# Shaping a minibinder for a CENP-V/GFA domain-containing protein

The target is a CENP-V/GFA domain-containing protein with the sequence MSNAALSGTCLCGACAFTAAPVGKSAGACHCGMCRRWSGGIYLAVDCGESVEFAKGAPVVAYKGSSWGERLFCRECGSSLVWQTQDGRNQHVSIQTFEDPGRFVVDSEIFIDRKPNSYALADVARAMTEAEVFAMFASKSEGGQ

The starting minibinder, 69 residues long, is SDEEELREMLKDKELREFAENFIEQFYEYLGGDPSKAIAILHAEDDIDEKEVRLILLFINIMRERRRRS

A model of the two together, with the target as the first chain:
Amino acid sequence: MSNAALSGTCLCGACAFTAAPVGKSAGACHCGMCRRWSGGIYLAVDCGESVEFAKGAPVVAYKGSSWGERLFCRECGSSLVWQTQDGRNQHVSIQTFEDPGRFVVDSEIFIDRKPNSYALADVARAMTEAEVFAMFASKSEGGQ
Amino acid sequence: SDEEELREMLKDKELREFAENFIEQFYEYLGGDPSKAIAILHAEDDIDEKEVRLILLFINIMRERRRRS
Repeated sequence: MSNAALSGTCLCGACAFTAAPVGKSAGACHCGMCRRWSGGIYLAVDCGESVEFAKGAPVVAYKGSSWGERLFCRECGSSLVWQTQDGRNQHVSIQTFEDPGRFVVDSEIFIDRKPNSYALADVARAMTEAEVFAMFASKSEGGQ
Repeated sequence: SDEEELREMLKDKELREFAENFIEQFYEYLGGDPSKAIAILHAEDDIDEKEVRLILLFINIMRERRRRS
């Protein structure tokens, strides 16, 4: 039910995979690595250990550290999965699924690293006013 | 054990200060949800391996406690 497997693909289709999101909750990451890698905001859903690429998919890993890696398509460059290198924590771009609108982007992390030129309007309006206010008060500015 | 390792790591003042900030944000912004806390590791260029280990130990402990409840 909440863990039903979904099909995902890169832009060109060469990297096809299945993944079972743990729920409908997705997060927005504003860190510099996610912004450079995805070309925007990395909007991702936790898929646990469930990502299975089709045999022969031209998936490449960029290892930005000793513990984490970013999977992308060799042919088209689509950003697909951030994961710990042991494969136990896989965060899949919601944009890779047929219906990204099935997910609710209900959290932002590293908001203090988001450029001031844009904001996610629906996250601010989709949460209760109290929750939104708490997120954007002193905690969202540094949370630190 | 994970708990013993975490306790030993927290003897280091800088790691303890990191852990206090992480725990505050974990409950305040992530709703105490271990599944969402892993996203902190996306900033691979800003977190060193000891901080990563601390977060993973904490998450493992929290997951184990939730499985038993």

The binder's third helix and the loop after it lie across a patch of the target that includes Trp67, Trp82, Phe110, Ser65 and Arg70. Its fourth helix also meets the target's Trp67, while its second runs past the target's Met127 and Met135.

All structures here, and all verdicts on binding, are computed rather than measured. Each candidate makes one replacement in the parent sequence, the best design so far, and is compared with it.

## 1. L41M

Does L41M help or hurt binding? Neither, by prediction, so the parent sequence stays.

Leu41, in the binder's third helix, rests against the target's Trp82. Methionine, also hydrophobic but more flexible, keeps that contact and reaches the target's Trp67 too, with no evident benefit.

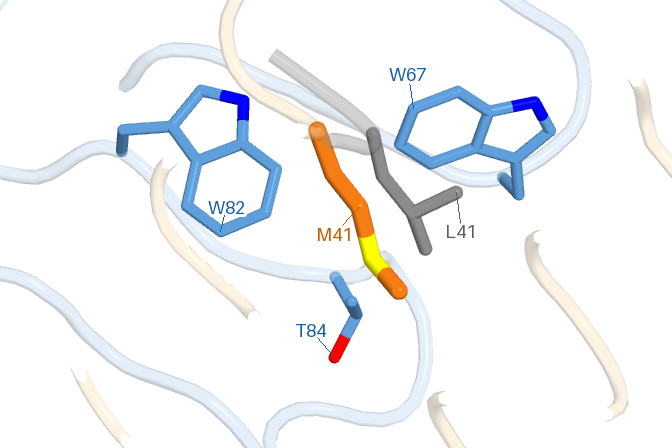
L41M beside the target's Trp67, Trp82 and Thr84, with the old side chain gray, the new one orange and target residues blue. The close-ups each come from a single predicted structure, whose polar contacts are dashed; some don't hold up in repeat predictions, and the text doesn't count them.

## 2. D48S

Would D48S impair recognition of the target? No, predicted recognition holds steady, and the replacement is not carried forward.

Neither aspartate nor serine makes a lasting target contact from this binder loop, which may be why the charge is dispensable. Elsewhere, the binder's Asn21 gains a hydrogen bond to the backbone of the target's Met135.

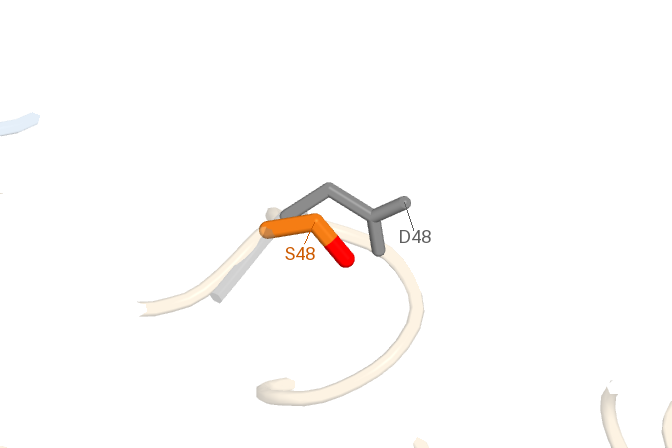
D48S, with the old binder overlaid on the new pose and no target residue near enough to draw.

## 3. K36R

Would K36R outperform the parent sequence? Yes, it is predicted to bind better and becomes the new parent sequence.

In the binder's third helix, Lys36 hydrogen-bonds to the target's Ser25 and forms a salt bridge with its Asp106. Arginine instead lies against the target's Arg125. The flat ends of two arginines can stack despite their like charges, which might account for the gain.

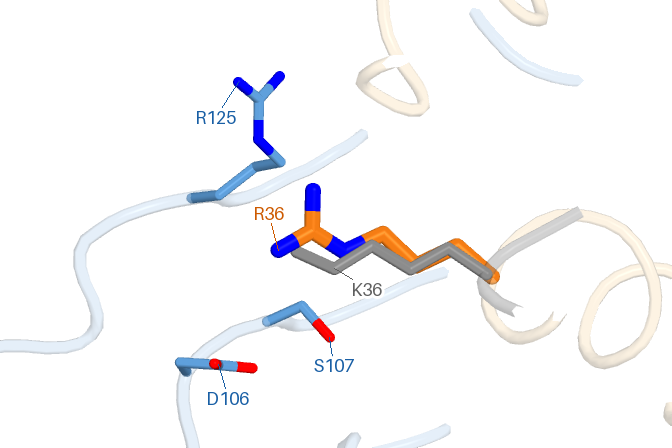
K36R near the target's Asp106, Ser107 and Arg125, with the old binder overlaid on the new pose.

## 4. F22V

Is F22V a help or a hindrance? It hurts predicted binding and is dropped.

Phe22, in the binder's second helix, presses against the target's Met135, which the shorter valine only grazes. The lost hydrophobic contact probably outweighs a new salt bridge between the binder's Arg36 and the target's Asp106.

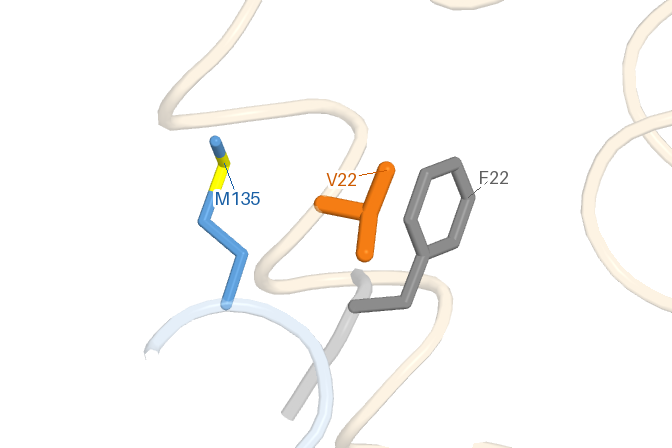
F22V beside the target's Met135.

## 5. A43G

Is it true that A43G would impair recognition? No, modelled recognition is about the same, and the parent sequence stays.

The binder's loop residue Ala43 nestles against the target's Cys31 and Phe110. Glycine hardly reaches them, and the binder's neighbouring Glu44 loses its hydrogen bonds to the target's Ser65. New contacts from the binder's Asp2 and Asn60 to the target's Arg88 may compensate.

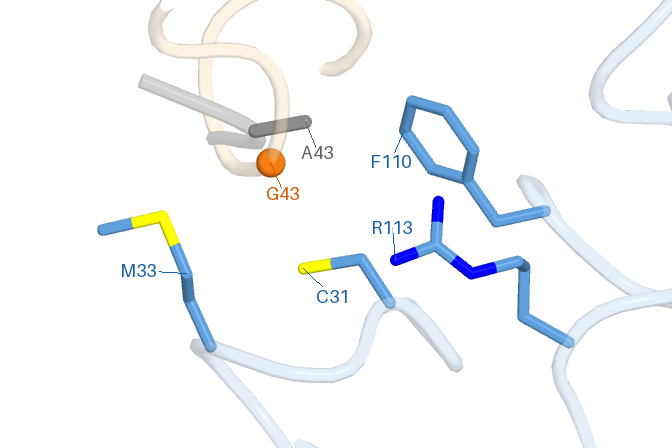
A43G among the target's Cys31, Met33, Phe110 and Arg113.

## 6. V52I

Would V52I beat the parent sequence? No, it is expected to bind less well and is set aside.

Valine and isoleucine both touch the target's Trp67 from the binder's fourth helix, but the binder's Asp45 loses contact with the target's Met33. The extra bulk may nudge the nearby binder loop out of place.

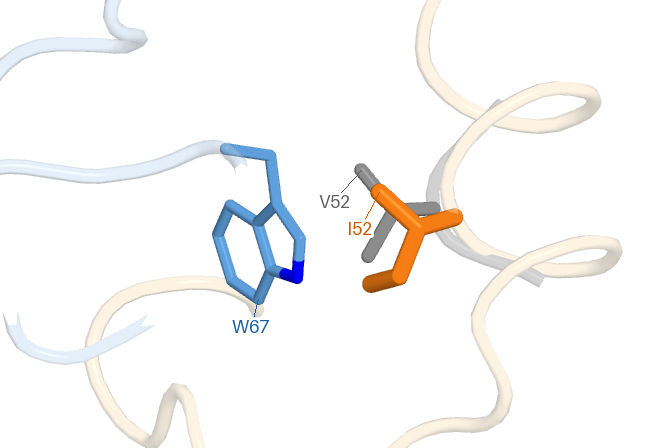
V52I beside the target's Trp67.

## 7. L56F

Does L56F strengthen or weaken binding? It weakens predicted binding, so leucine stays.

Either side chain meets the target's Thr84 from the binder's fourth helix. Elsewhere, the binder's Tyr29 and Arg36 gain contacts, while its Ile40 leaves the target's Ile109. Making room for the rigid ring may shift the binder unfavorably.

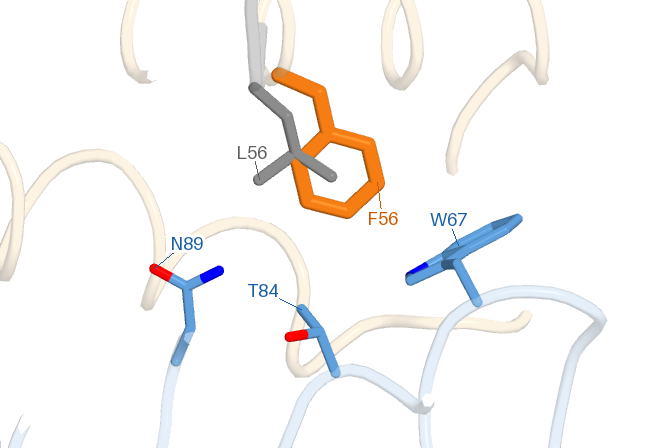
L56F near the target's Trp67, Thr84 and Asn89.

## 8. Y29R

Would recognition suffer with Y29R? No, it is predicted to improve, and this candidate becomes the parent sequence.

Tyr29, in the binder's second helix, leans on the target's Met127 and Glu131. Arg29 instead makes a backbone hydrogen bond with the target's Arg125, and the binder's Asp2 and Asn60 engage the target's Arg88. The benefit may come from this overall seating as much as from the side chain.

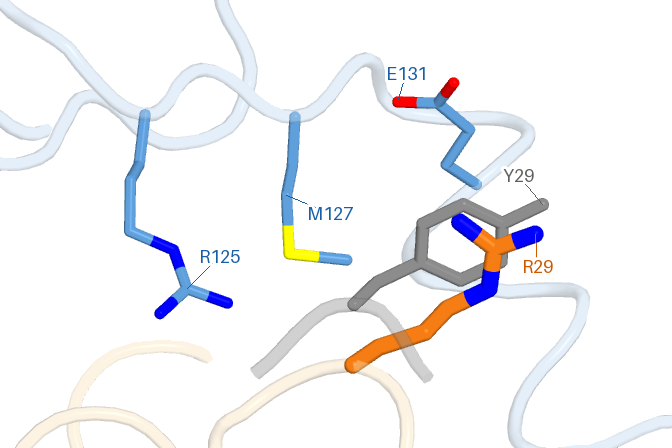
Y29R near the target's Arg125, Met127 and Glu131.

## 9. E44V

Would E44V bind better than the parent sequence? No, it is predicted to bind far worse and is discarded.

The binder's loop residue Glu44 fits among the target's Met33 and Gly64 to Gly68 loop, hydrogen-bonds to its Ser65 and Trp82, and forms a salt bridge with its Arg70. Valine's nonpolar side chain can make none of these bonds and touches only the target's Phe133. Losing the network is the likely cause.

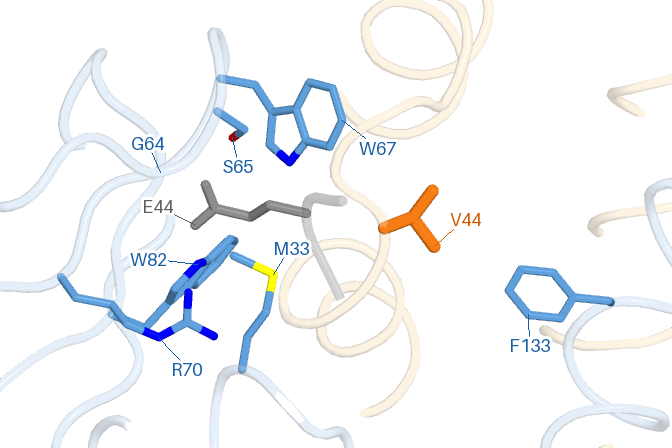
E44V amid target residues including Ser65, Arg70, Trp82 and Phe133.

## 10. A43G

With Arg29 now in the binder, does A43G help or hurt? It greatly hurts predicted binding, and alanine stays.

Glycine again loosens contact with the target's Cys31 and Phe110. This time the salt bridge from the binder's Asp2 to the target's Arg88 is lost rather than gained, as are contacts with the target's Ala134 and Met135. The cost of removing alanine's methyl group seems to depend on the rest of the binder.

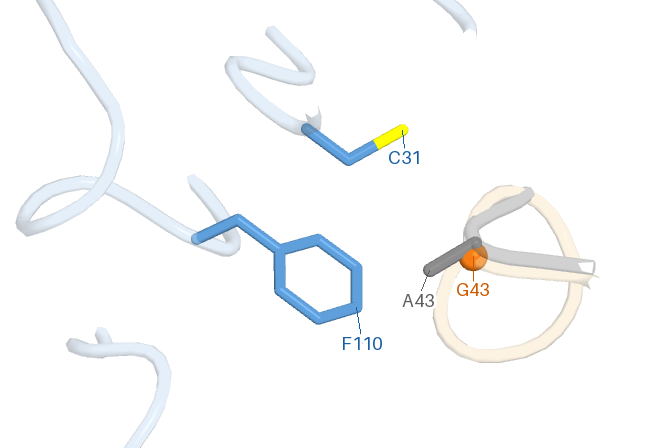
A43G beside the target's Cys31 and Phe110.

## 11. V52A

Would V52A impair recognition? No, computed recognition improves, and the replacement joins the parent sequence.

Alanine still touches the target's Trp67. The binder's Leu41 gains a backbone hydrogen bond with that tryptophan, its Ile47 settles against it, and its Glu44 bonds to the backbone of the target's Gly64. Since isoleucine fares worse here, a small side chain plausibly allows a closer fit.

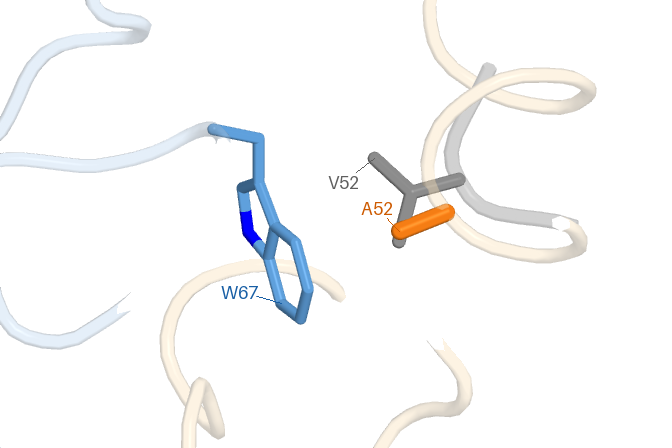
V52A beside the target's Trp67.

## 12. S35N

Would S35N outdo the parent sequence? No, its predicted binding is weaker, so serine stays.

Ser35, in the binder's third helix, hydrogen-bonds to the target's Asp46. Asparagine remains in contact but loses the bond, perhaps because its longer side chain puts the donor in an unsuitable position.

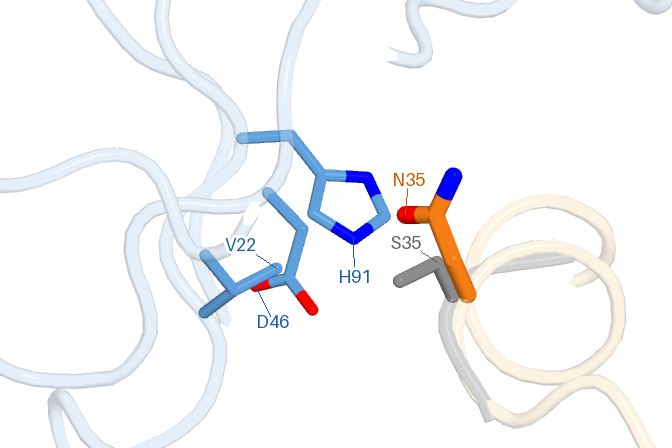
S35N near the target's Val22, Asp46 and His91.

## 13. F22Y

Does F22Y aid or harm binding? It does large harm in the prediction and is rejected.

Tyrosine keeps phenylalanine's contact with the target's Met135, but the binder's Ile38 leaves the target's Trp82, and the backbone hydrogen bonds gained with V52A disappear. The added hydroxyl may fit poorly and displace the binder, though the local contact alone does not explain the result.

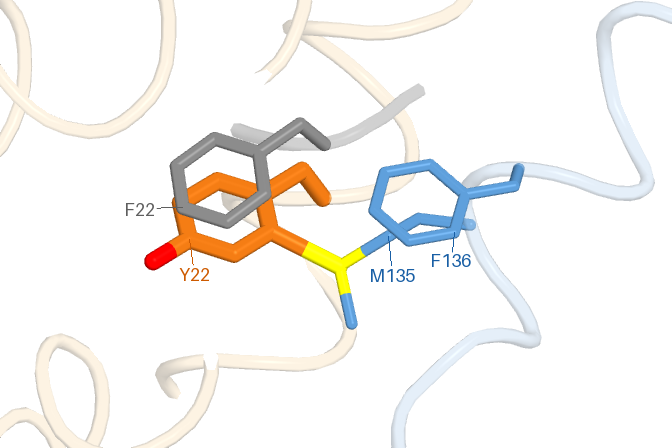
F22Y beside the target's Met135 and Phe136.

## 14. L41V

Is it true that L41V would impair recognition? Yes, severely by prediction, so leucine is retained.

Valine still meets the target's Trp82 but loses both the packing and the backbone hydrogen bond with its Trp67. As methionine is tolerated in an earlier parent sequence, this position appears to need a hydrophobic side chain with more reach than valine.

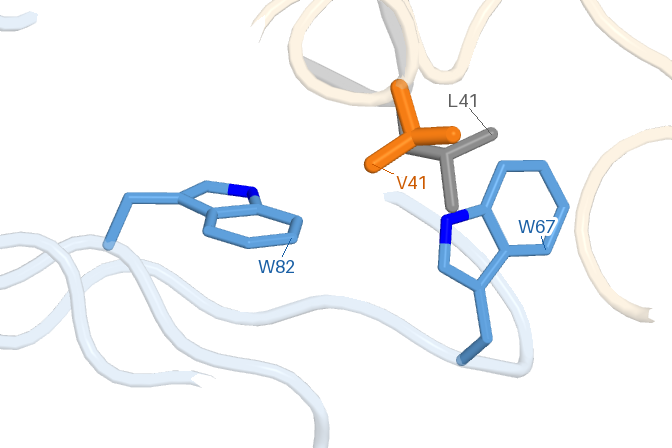
L41V beside the target's Trp67 and Trp82.

## 15. E17Y

Would E17Y outperform the parent sequence? No, the two are about level in predicted binding, and the parent sequence stays.

Glu17, in the binder's second helix, only brushes the target's Ser138, and tyrosine finds no stable partner, suggesting a peripheral position. A salt bridge from the binder's Arg67 to the target's Glu49 goes without apparent cost.

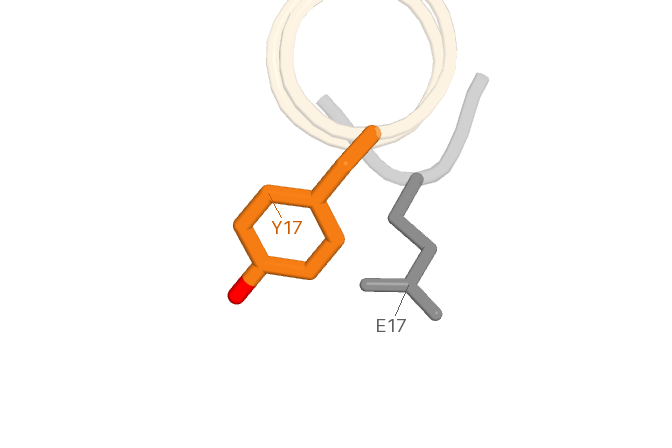
E17Y, with no target residue near enough to draw.

## 16. E44S

Does E44S help or hurt? It hurts modelled binding and is not kept.

Serine still touches the target's Met33 and Trp67, but glutamate's hydrogen bonds and its salt bridge with the target's Arg70 are gone. Polarity alone seems insufficient without glutamate's length and charge.

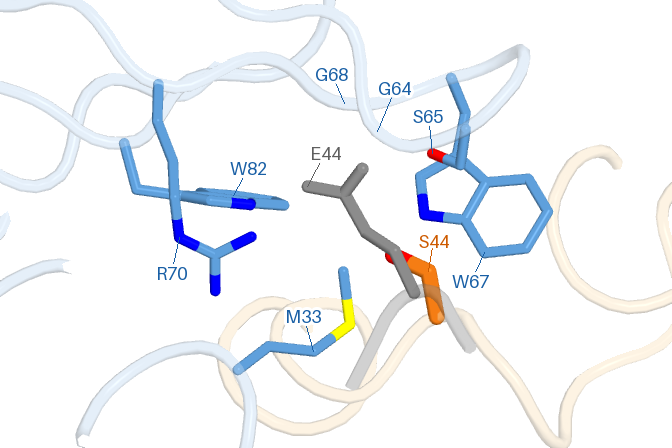
E44S amid target residues including Met33, Ser65, Trp67, Arg70 and Trp82.

## What the target wants from a binder

The best design carries Y29R/K36R/V52A and is predicted to bind far better than the starting one. Its sequence is SDEEELREMLKDKELREFAENFIEQFYERLGGDPSRAIAILHAEDDIDEKEARLILLFINIMRERRRRS

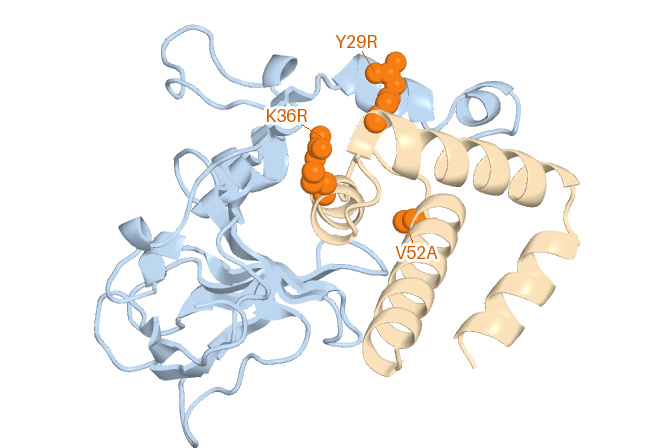
The final complex, with the target pale blue, the binder pale orange and the side chains of Y29R/K36R/V52A as orange spheres.

The predictions favor a binder anchored by its third helix and the following loop. There, Glu44 supplies a long, acidic side chain for the target's Ser65, Arg70 and Trp82, and Leu41 spans the target's Trp67 and Trp82. The binder's Ala43 offers a methyl group to the target's Cys31 and Phe110, and its Ser35 a short hydrogen-bond donor to the target's Asp46. The binder's Ile38, Ile40 and His42 also make extensive contacts, though no candidate tests them.

Around this core, the predictions favor phenylalanine at binder position 22, against the target's Met135, along with arginine at 29 and 36 and a small alanine at 52. They disfavor extra bulk at 52 or 56, valine at 22 or 41, tyrosine at 22, asparagine at 35, short uncharged residues at 44 and, once Arg29 is present, glycine at 43.